User: What chemical problem does this site pose? The target is an HTH merR-type domain-containing protein from Methylomicrobium, and the starting design is a 68-residue minibinder.

Target: MIDSTKLRPSQVAVLIYAWLKRHRYDIDFKNDIAMLLAENRRIGRRSNVLKYGRIPYTKGLDGKAYYDWADIKMLIKDRLEPICKELERQRLEKAAKAAKGARLPYAT

Starting design: SEERELPRVFEEAAERGLDPDAAVEVYRRLRARGRSPAEAARKLKEWVREGLDPDSPEFEEWFARVLR

In silico complex, binder last:
Amino acid sequence: MIDSTKLRPSQVAVLIYAWLKRHRYDIDFKNDIAMLLAENRRIGRRSNVLKYGRIPYTKGLDGKAYYDWADIKMLIKDRLEPICKELERQRLEKAAKAAKGARLPYAT
Amino acid sequence: SEERELPRVFEEAAERGLDPDAAVEVYRRLRARGRSPAEAARKLKEWVREGLDPDSPEFEEWFARVLR
Repeated sequence: MIDSTKLRPSQVAVLIYAWLKRHRYDIDFKNDIAMLLAENRRIGRRSNVLKYGRIPYTKGLDGKAYYDWADIKMLIKDRLEPICKELERQRLEKAAKAAKGARLPYAT
Repeated sequence: SEERELPRVFEEAAERGLDPDAAVEVYRRLRARGRSPAEAARKLKEWVREGLDPDSPEFEEWFARVLR
């Protein structure tokens, strides 16, 4: 079989960002994508694994992490897109409340 | 190096609104035809500048030309 493309974390981070941006998700965690991948690879990062799932990777002969693009697309679709949608919903709700509060001079 | 160059090419593709899935597939095809990572990254950059749909006959003509 033709060897599938194995991607380094930095390449994957850019591709995830590109995907989410192209699909018009509001992305305020661009610089955090590389960090979320690194945290996911570490032992004992339970909150990260609960949030994103265990993201499959392999170690190459150089000891470095490599990702299969198909696995990354599943991460995007199953985990990241729903998170982005919820964050956008929350942000819009907060903005609407702030605008309403600005019209009430002594609102707390 | 390919480790630093390839993310830049993917970033340029994103800036031009190109599908990241398509970018990975074009890169994979270049590598499958025996191009080194550095050569594949360089040719991928050319694809980004051309903006050809990988499902088009124009892409297949470009791909054949690039591999000569």

Advisor: The site is largely helical and mixes water-avoiding aliphatic and aromatic side chains with polar and positively charged ones. A binder has to cover the greasy parts without leaving buried polar groups unpartnered. Every structure and outcome discussed here is computed, not measured.

User: How does the candidate P20E+A32M fare?

Advisor: It comes out far behind the start in the prediction, with no reliable pose. Binder P20, in the second helix, rests against target A18 and W19, while binder A32 only grazes target I2. A carboxylate probably suits that nonpolar patch poorly, though the two mutations cannot be separated.

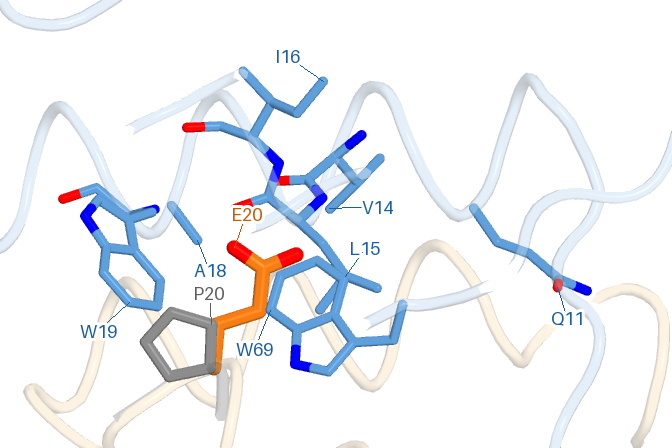
P20E laid onto the earlier pose near target L15, A18 and W19, with the old side chain gray, the new one orange and target residues blue. Each close-up shows one of several predicted models, with close polar atoms joined by dashes; the text follows the consensus of the predictions, so the two can differ.

User: What about L18M+D21F?

Advisor: This pair is computed to be unfavorable, and its placement is uncertain. Binder L18, in a loop, only brushes target R22. Binder D21, in the second helix, hydrogen-bonds to target W69 and forms a salt bridge with K73. Phenylalanine can make neither bond, but either mutation could be responsible.

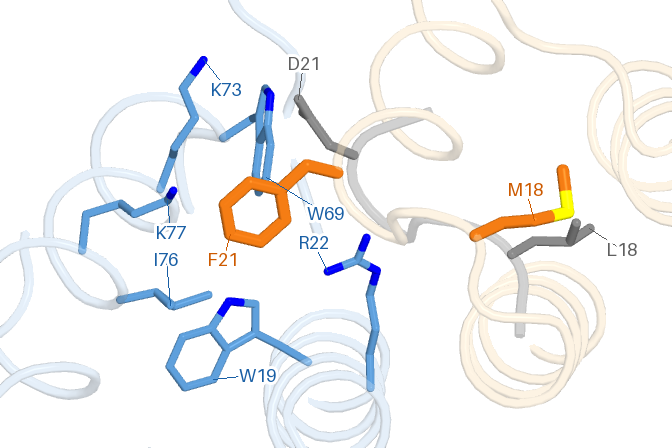
L18M+D21F with target W19, R22, W69 and K73.

User: And F10M+G17E?

Advisor: A much weaker binder is expected, and no trustworthy pose emerges. Binder F10, in the first helix, lies against target Q11 and L15, and the backbone of loop residue G17 hydrogen-bonds to target R22. Methionine lacks the ring's flat surface, and glutamate may resist a turn that glycine takes easily.

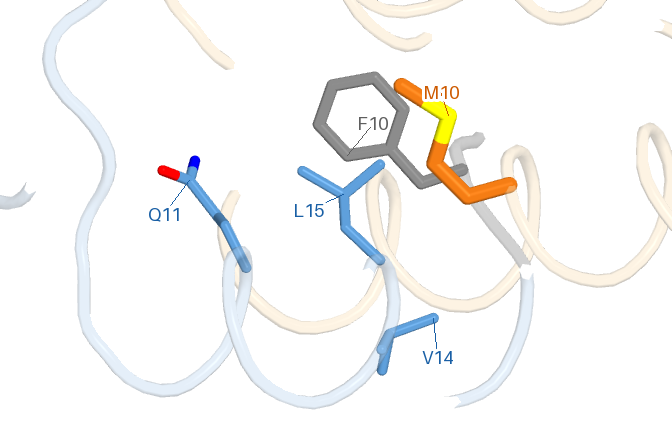
F10M near target Q11, V14 and L15.

User: What does R8Q do?

Advisor: The prediction is essentially unchanged, so the start remains the best design so far. Neither arginine nor glutamine at this position in the binder's first helix keeps steady contact with the target.

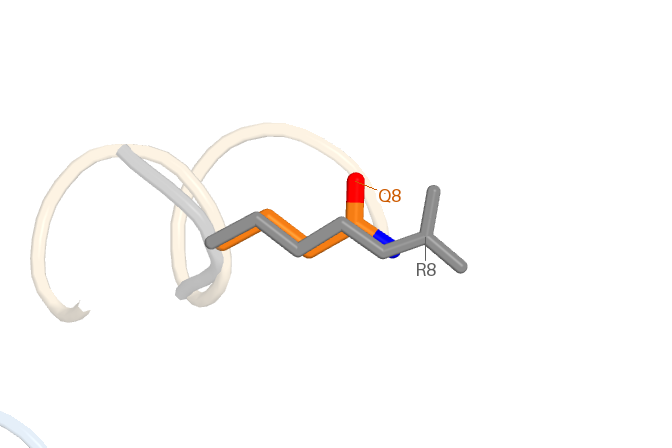
R8Q, with no target residue close enough to show.

User: How about E11L?

Advisor: It comes out ahead in the prediction and becomes the best design so far. Binder E11, in the first helix, hardly reaches target V14 and K30, whereas leucine settles against V14 and Y17. The gain probably comes from covering these greasy side chains with an uncharged, hydrophobic one.

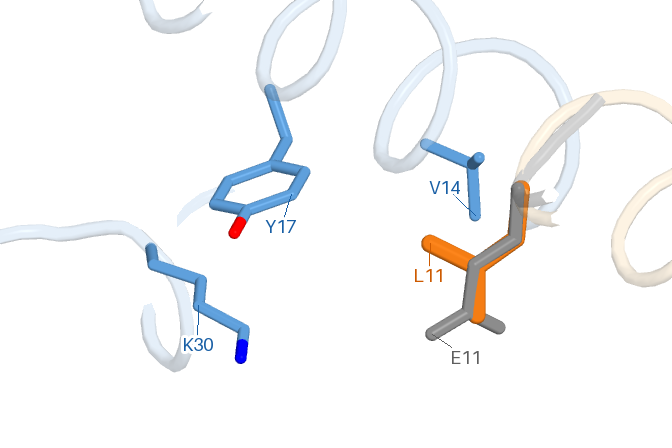
E11L with target V14, Y17 and K30.

User: What happens on adding P7V+D53S?

Advisor: The pair is computed to be favorable, and both mutations are carried forward. In the first helix, valine lies against target S10 and Q11, as proline does. Loop position 53 has no steady target contact either way. Binder E3 gives up a salt bridge with target K64 but gains a hydrogen bond to S10 and a backbone one to Q11. Valine, which restores a backbone NH, may help the helix settle, but its share is not isolated.

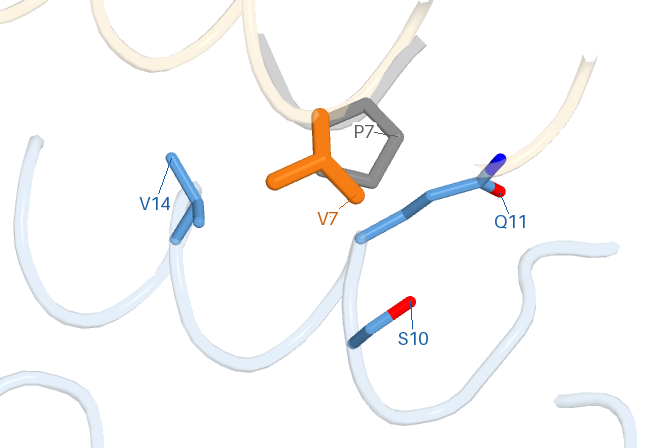
P7V against target S10, Q11 and V14.

User: And G17A+D21G?

Advisor: This candidate falls far behind in the prediction, without a dependable pose. Glycine at 21 removes the side chain that engages target W69 and K73, and may loosen the helix. Alanine at 17 could strain the loop whose backbone meets target R22. Either might account for the loss.

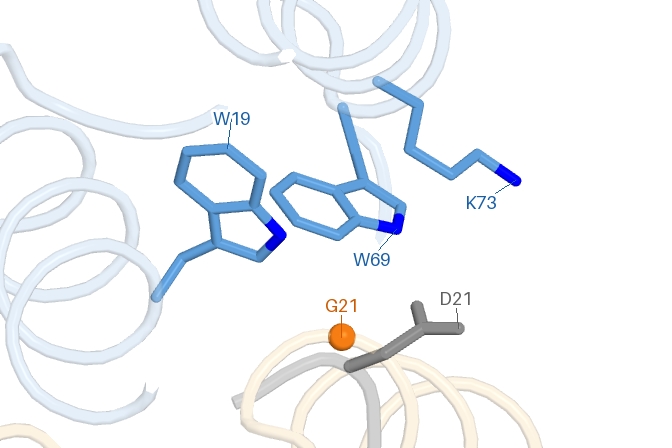
D21G near target W19, W69 and K73.

User: What about D21F+R35Q?

Advisor: It is expected to be a stronger binder and becomes the best design so far. Binder F21 trades aspartate's polar bonds for packing against target W19, W69, K73, I76 and K77. Tryptophans, isoleucine and the hydrocarbon stems of lysines make fitting surroundings for a ring. Binder F10 also loses contact with target Q11, and binder R28 with target T5.

Loop position 35 has no steady target contact before or after, so F21 is the likelier contributor, though that is an inference. The earlier D21F candidate includes L18M and lacks the other mutations now present, which may explain the difference.

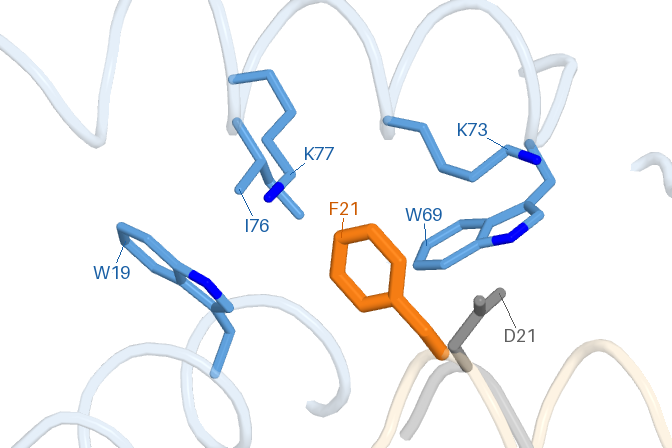
D21F among target W19, W69, K73, I76 and K77.

User: How does L11M+D19E compare?

Advisor: It comes out behind in the prediction. Methionine keeps leucine's contacts with target V14 and Y17, and in the binder's loop E19 adds a salt bridge to the existing contact with target R22. However, binder E15 loses its hydrogen bond to target Y17. That loss or the more flexible side chains may matter; an extra salt bridge does not guarantee a gain.

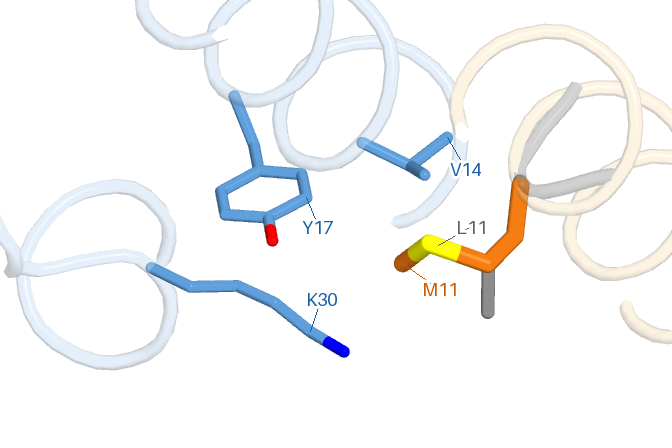
L11M with target V14, Y17 and K30.

User: What does E3K do?

Advisor: This mutation is computed to be strongly unfavorable, leaving no convincing pose. Binder E3, early in the first helix, forms a salt bridge with target R8, a hydrogen bond with S10 and a backbone hydrogen bond with Q11. Lysine would put a positive charge beside the arginine, probably turning attraction into repulsion.

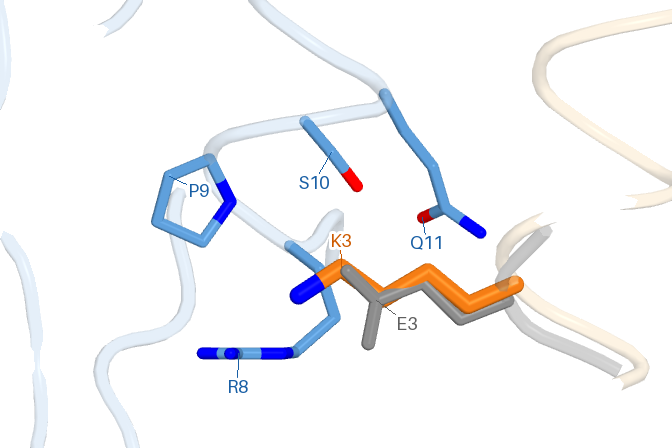
E3K laid onto the earlier pose beside target R8, S10 and Q11.

User: And V7Q?

Advisor: It is expected to be a far weaker binder. Valine sits against target S10, Q11 and V14; glutamine keeps the latter two contacts and hydrogen-bonds to S10. Elsewhere, the binder's L18 backbone bonds to target R22, and binder E25 to target W69 and K73. But binder E3's backbone bond and L6's packing with target Q11 disappear, as does binder E15's bond to target Y17. The longer, polar side chain seems to unseat the first helix.

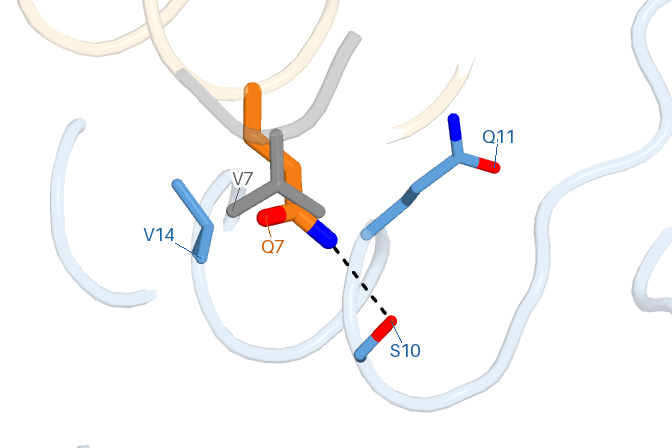
V7Q with target S10, Q11 and V14.

User: What about P20A+F21L?

Advisor: In the prediction it comes out well behind, by a large margin. Alanine only skims target L15 and A18, where proline packs against A18 and W19. Leucine keeps target W19, W69 and I76 but misses K73 and K77. The first helix loses contacts too, while binder E25 and R28 gain polar ones. Smaller side chains plausibly underfill this patch, though neither mutation is isolated.

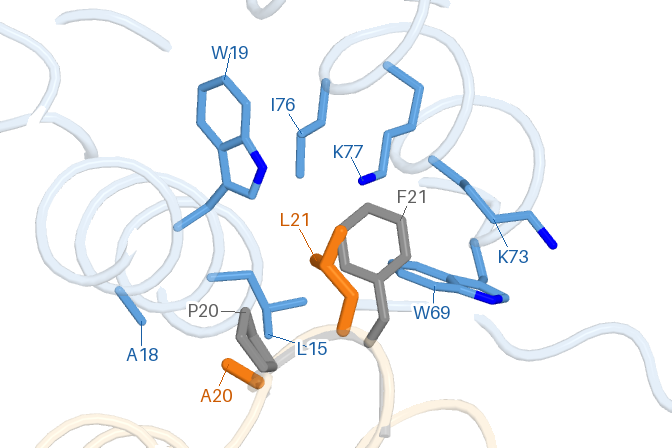
P20A+F21L near target A18, W19, W69, K73 and I76.

User: How does F10A+D19Q fare?

Advisor: The combination is computed to be highly unfavorable, with no settled pose. Alanine removes the ring covering target V14 and L15, probably leaving a gap, and glutamine removes a negative charge beside target R22. Both may contribute.

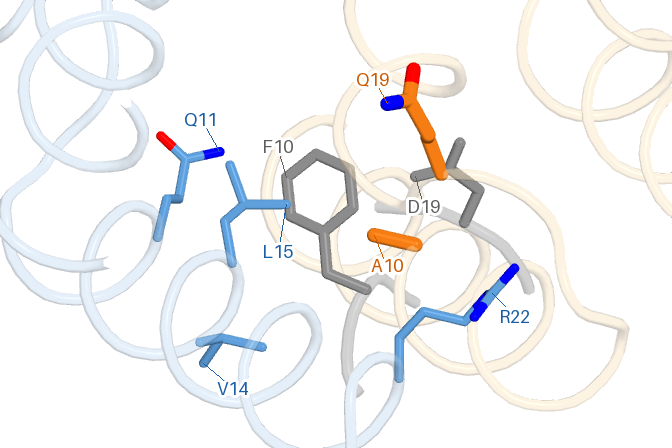
F10A+D19Q near target V14, L15 and R22.

User: And V7H+F21R?

Advisor: Expect a much weaker binder, with no reliable placement. Histidine brings a bulky polar ring to valine's spot against target S10, Q11 and V14. Arginine replaces the ring beside target W19 and W69 with a positive charge near K73 and K77. Crowding and repulsion are both plausible causes.

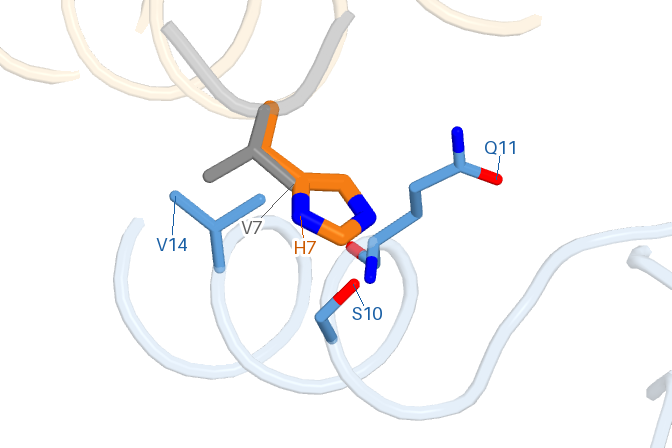
V7H laid onto the earlier pose near target S10, Q11 and V14.

User: What happens with V7P+V9E?

Advisor: It comes out far behind in the prediction, and the pose is uncertain. Restoring proline gives up valine's fit against target S10, Q11 and V14, yet the start docks with proline there. Binder V9, also in the first helix, has no steady target contact, so glutamate may instead disturb the binder's own fold. The contacts cannot settle this.

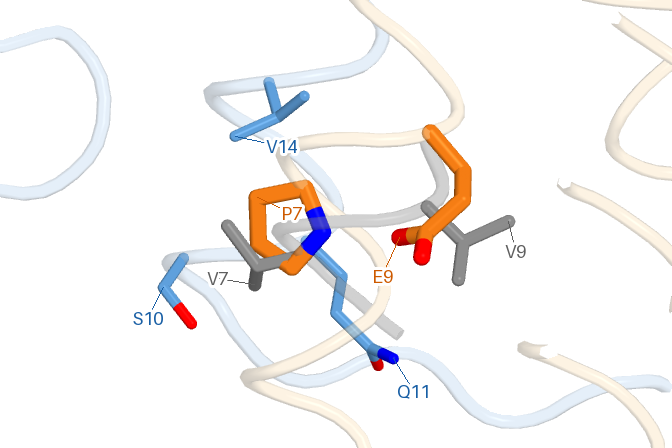
V7P+V9E near target S10, Q11 and V14.

User: What about A32K?

Advisor: It is computed to be about neutral and is not kept. This position in the binder's second helix makes no lasting target contact as either alanine or lysine.

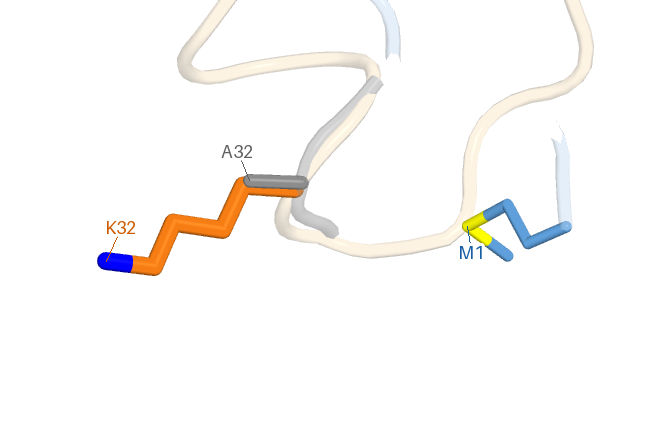
A32K near target M1.

User: And L11R+E15Q?

Advisor: The pair comes out roughly level in the prediction, so the best design so far stands. Arginine keeps contact with target V14, perhaps through its hydrocarbon stem, but loses Y17. Glutamine, also in the first helix, drops the hydrogen bond to target Y17 and only grazes K21. The contacts do not explain why this costs so little, but they suggest Y17 is not indispensable.

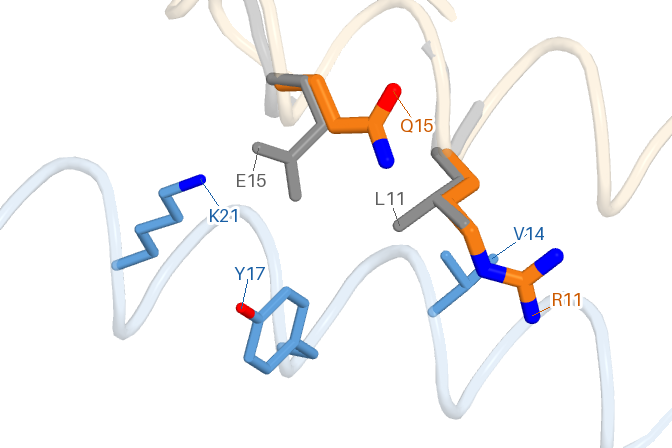
L11R+E15Q with target V14, Y17 and K21.

User: Which design is best overall?

Advisor: The one carrying P7V+E11L+D21F+R35Q+D53S. It comes out far ahead of the start in the prediction, with a confidently modelled interface.

Its sequence: SEERELVRVFLEAAERGLDPFAAVEVYRRLRARGQSPAEAARKLKEWVREGLSPDSPEFEEWFARVLR

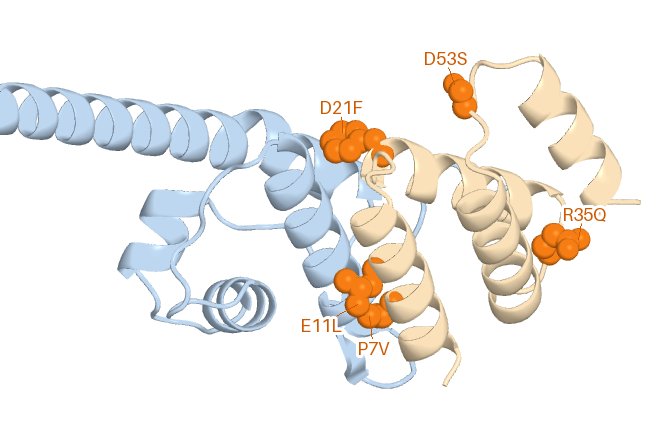
The whole complex, with the target pale blue, the binder pale orange and side chains differing from the start as orange spheres.

User: So what does this target want from a binder?

Advisor: Along the binder's first helix, the predictions favor an acidic residue at 3 facing target R8 and S10, and a compact nonpolar one at 7 against S10, Q11 and V14. Leucine at 11, covering target V14 and Y17, is preferred over glutamate, although arginine is tolerated alongside E15Q.

They also favor keeping binder F10 over target V14 and L15, G17 by target R22, and P20 against target A18 and W19, with an aromatic ring at 21 among target W19, W69, K73, I76 and K77. That evidence comes from paired mutations, so it is less certain. Binder L6, A14, V24 and Y27 complete the packing but are untested.

The predictions argue against a positive charge at binder position 3, larger polar side chains at 7, and shrinking the residues at 10, 20 and 21. Here they tend to favor well-fitted nonpolar packing over extra polar bonds that disturb it.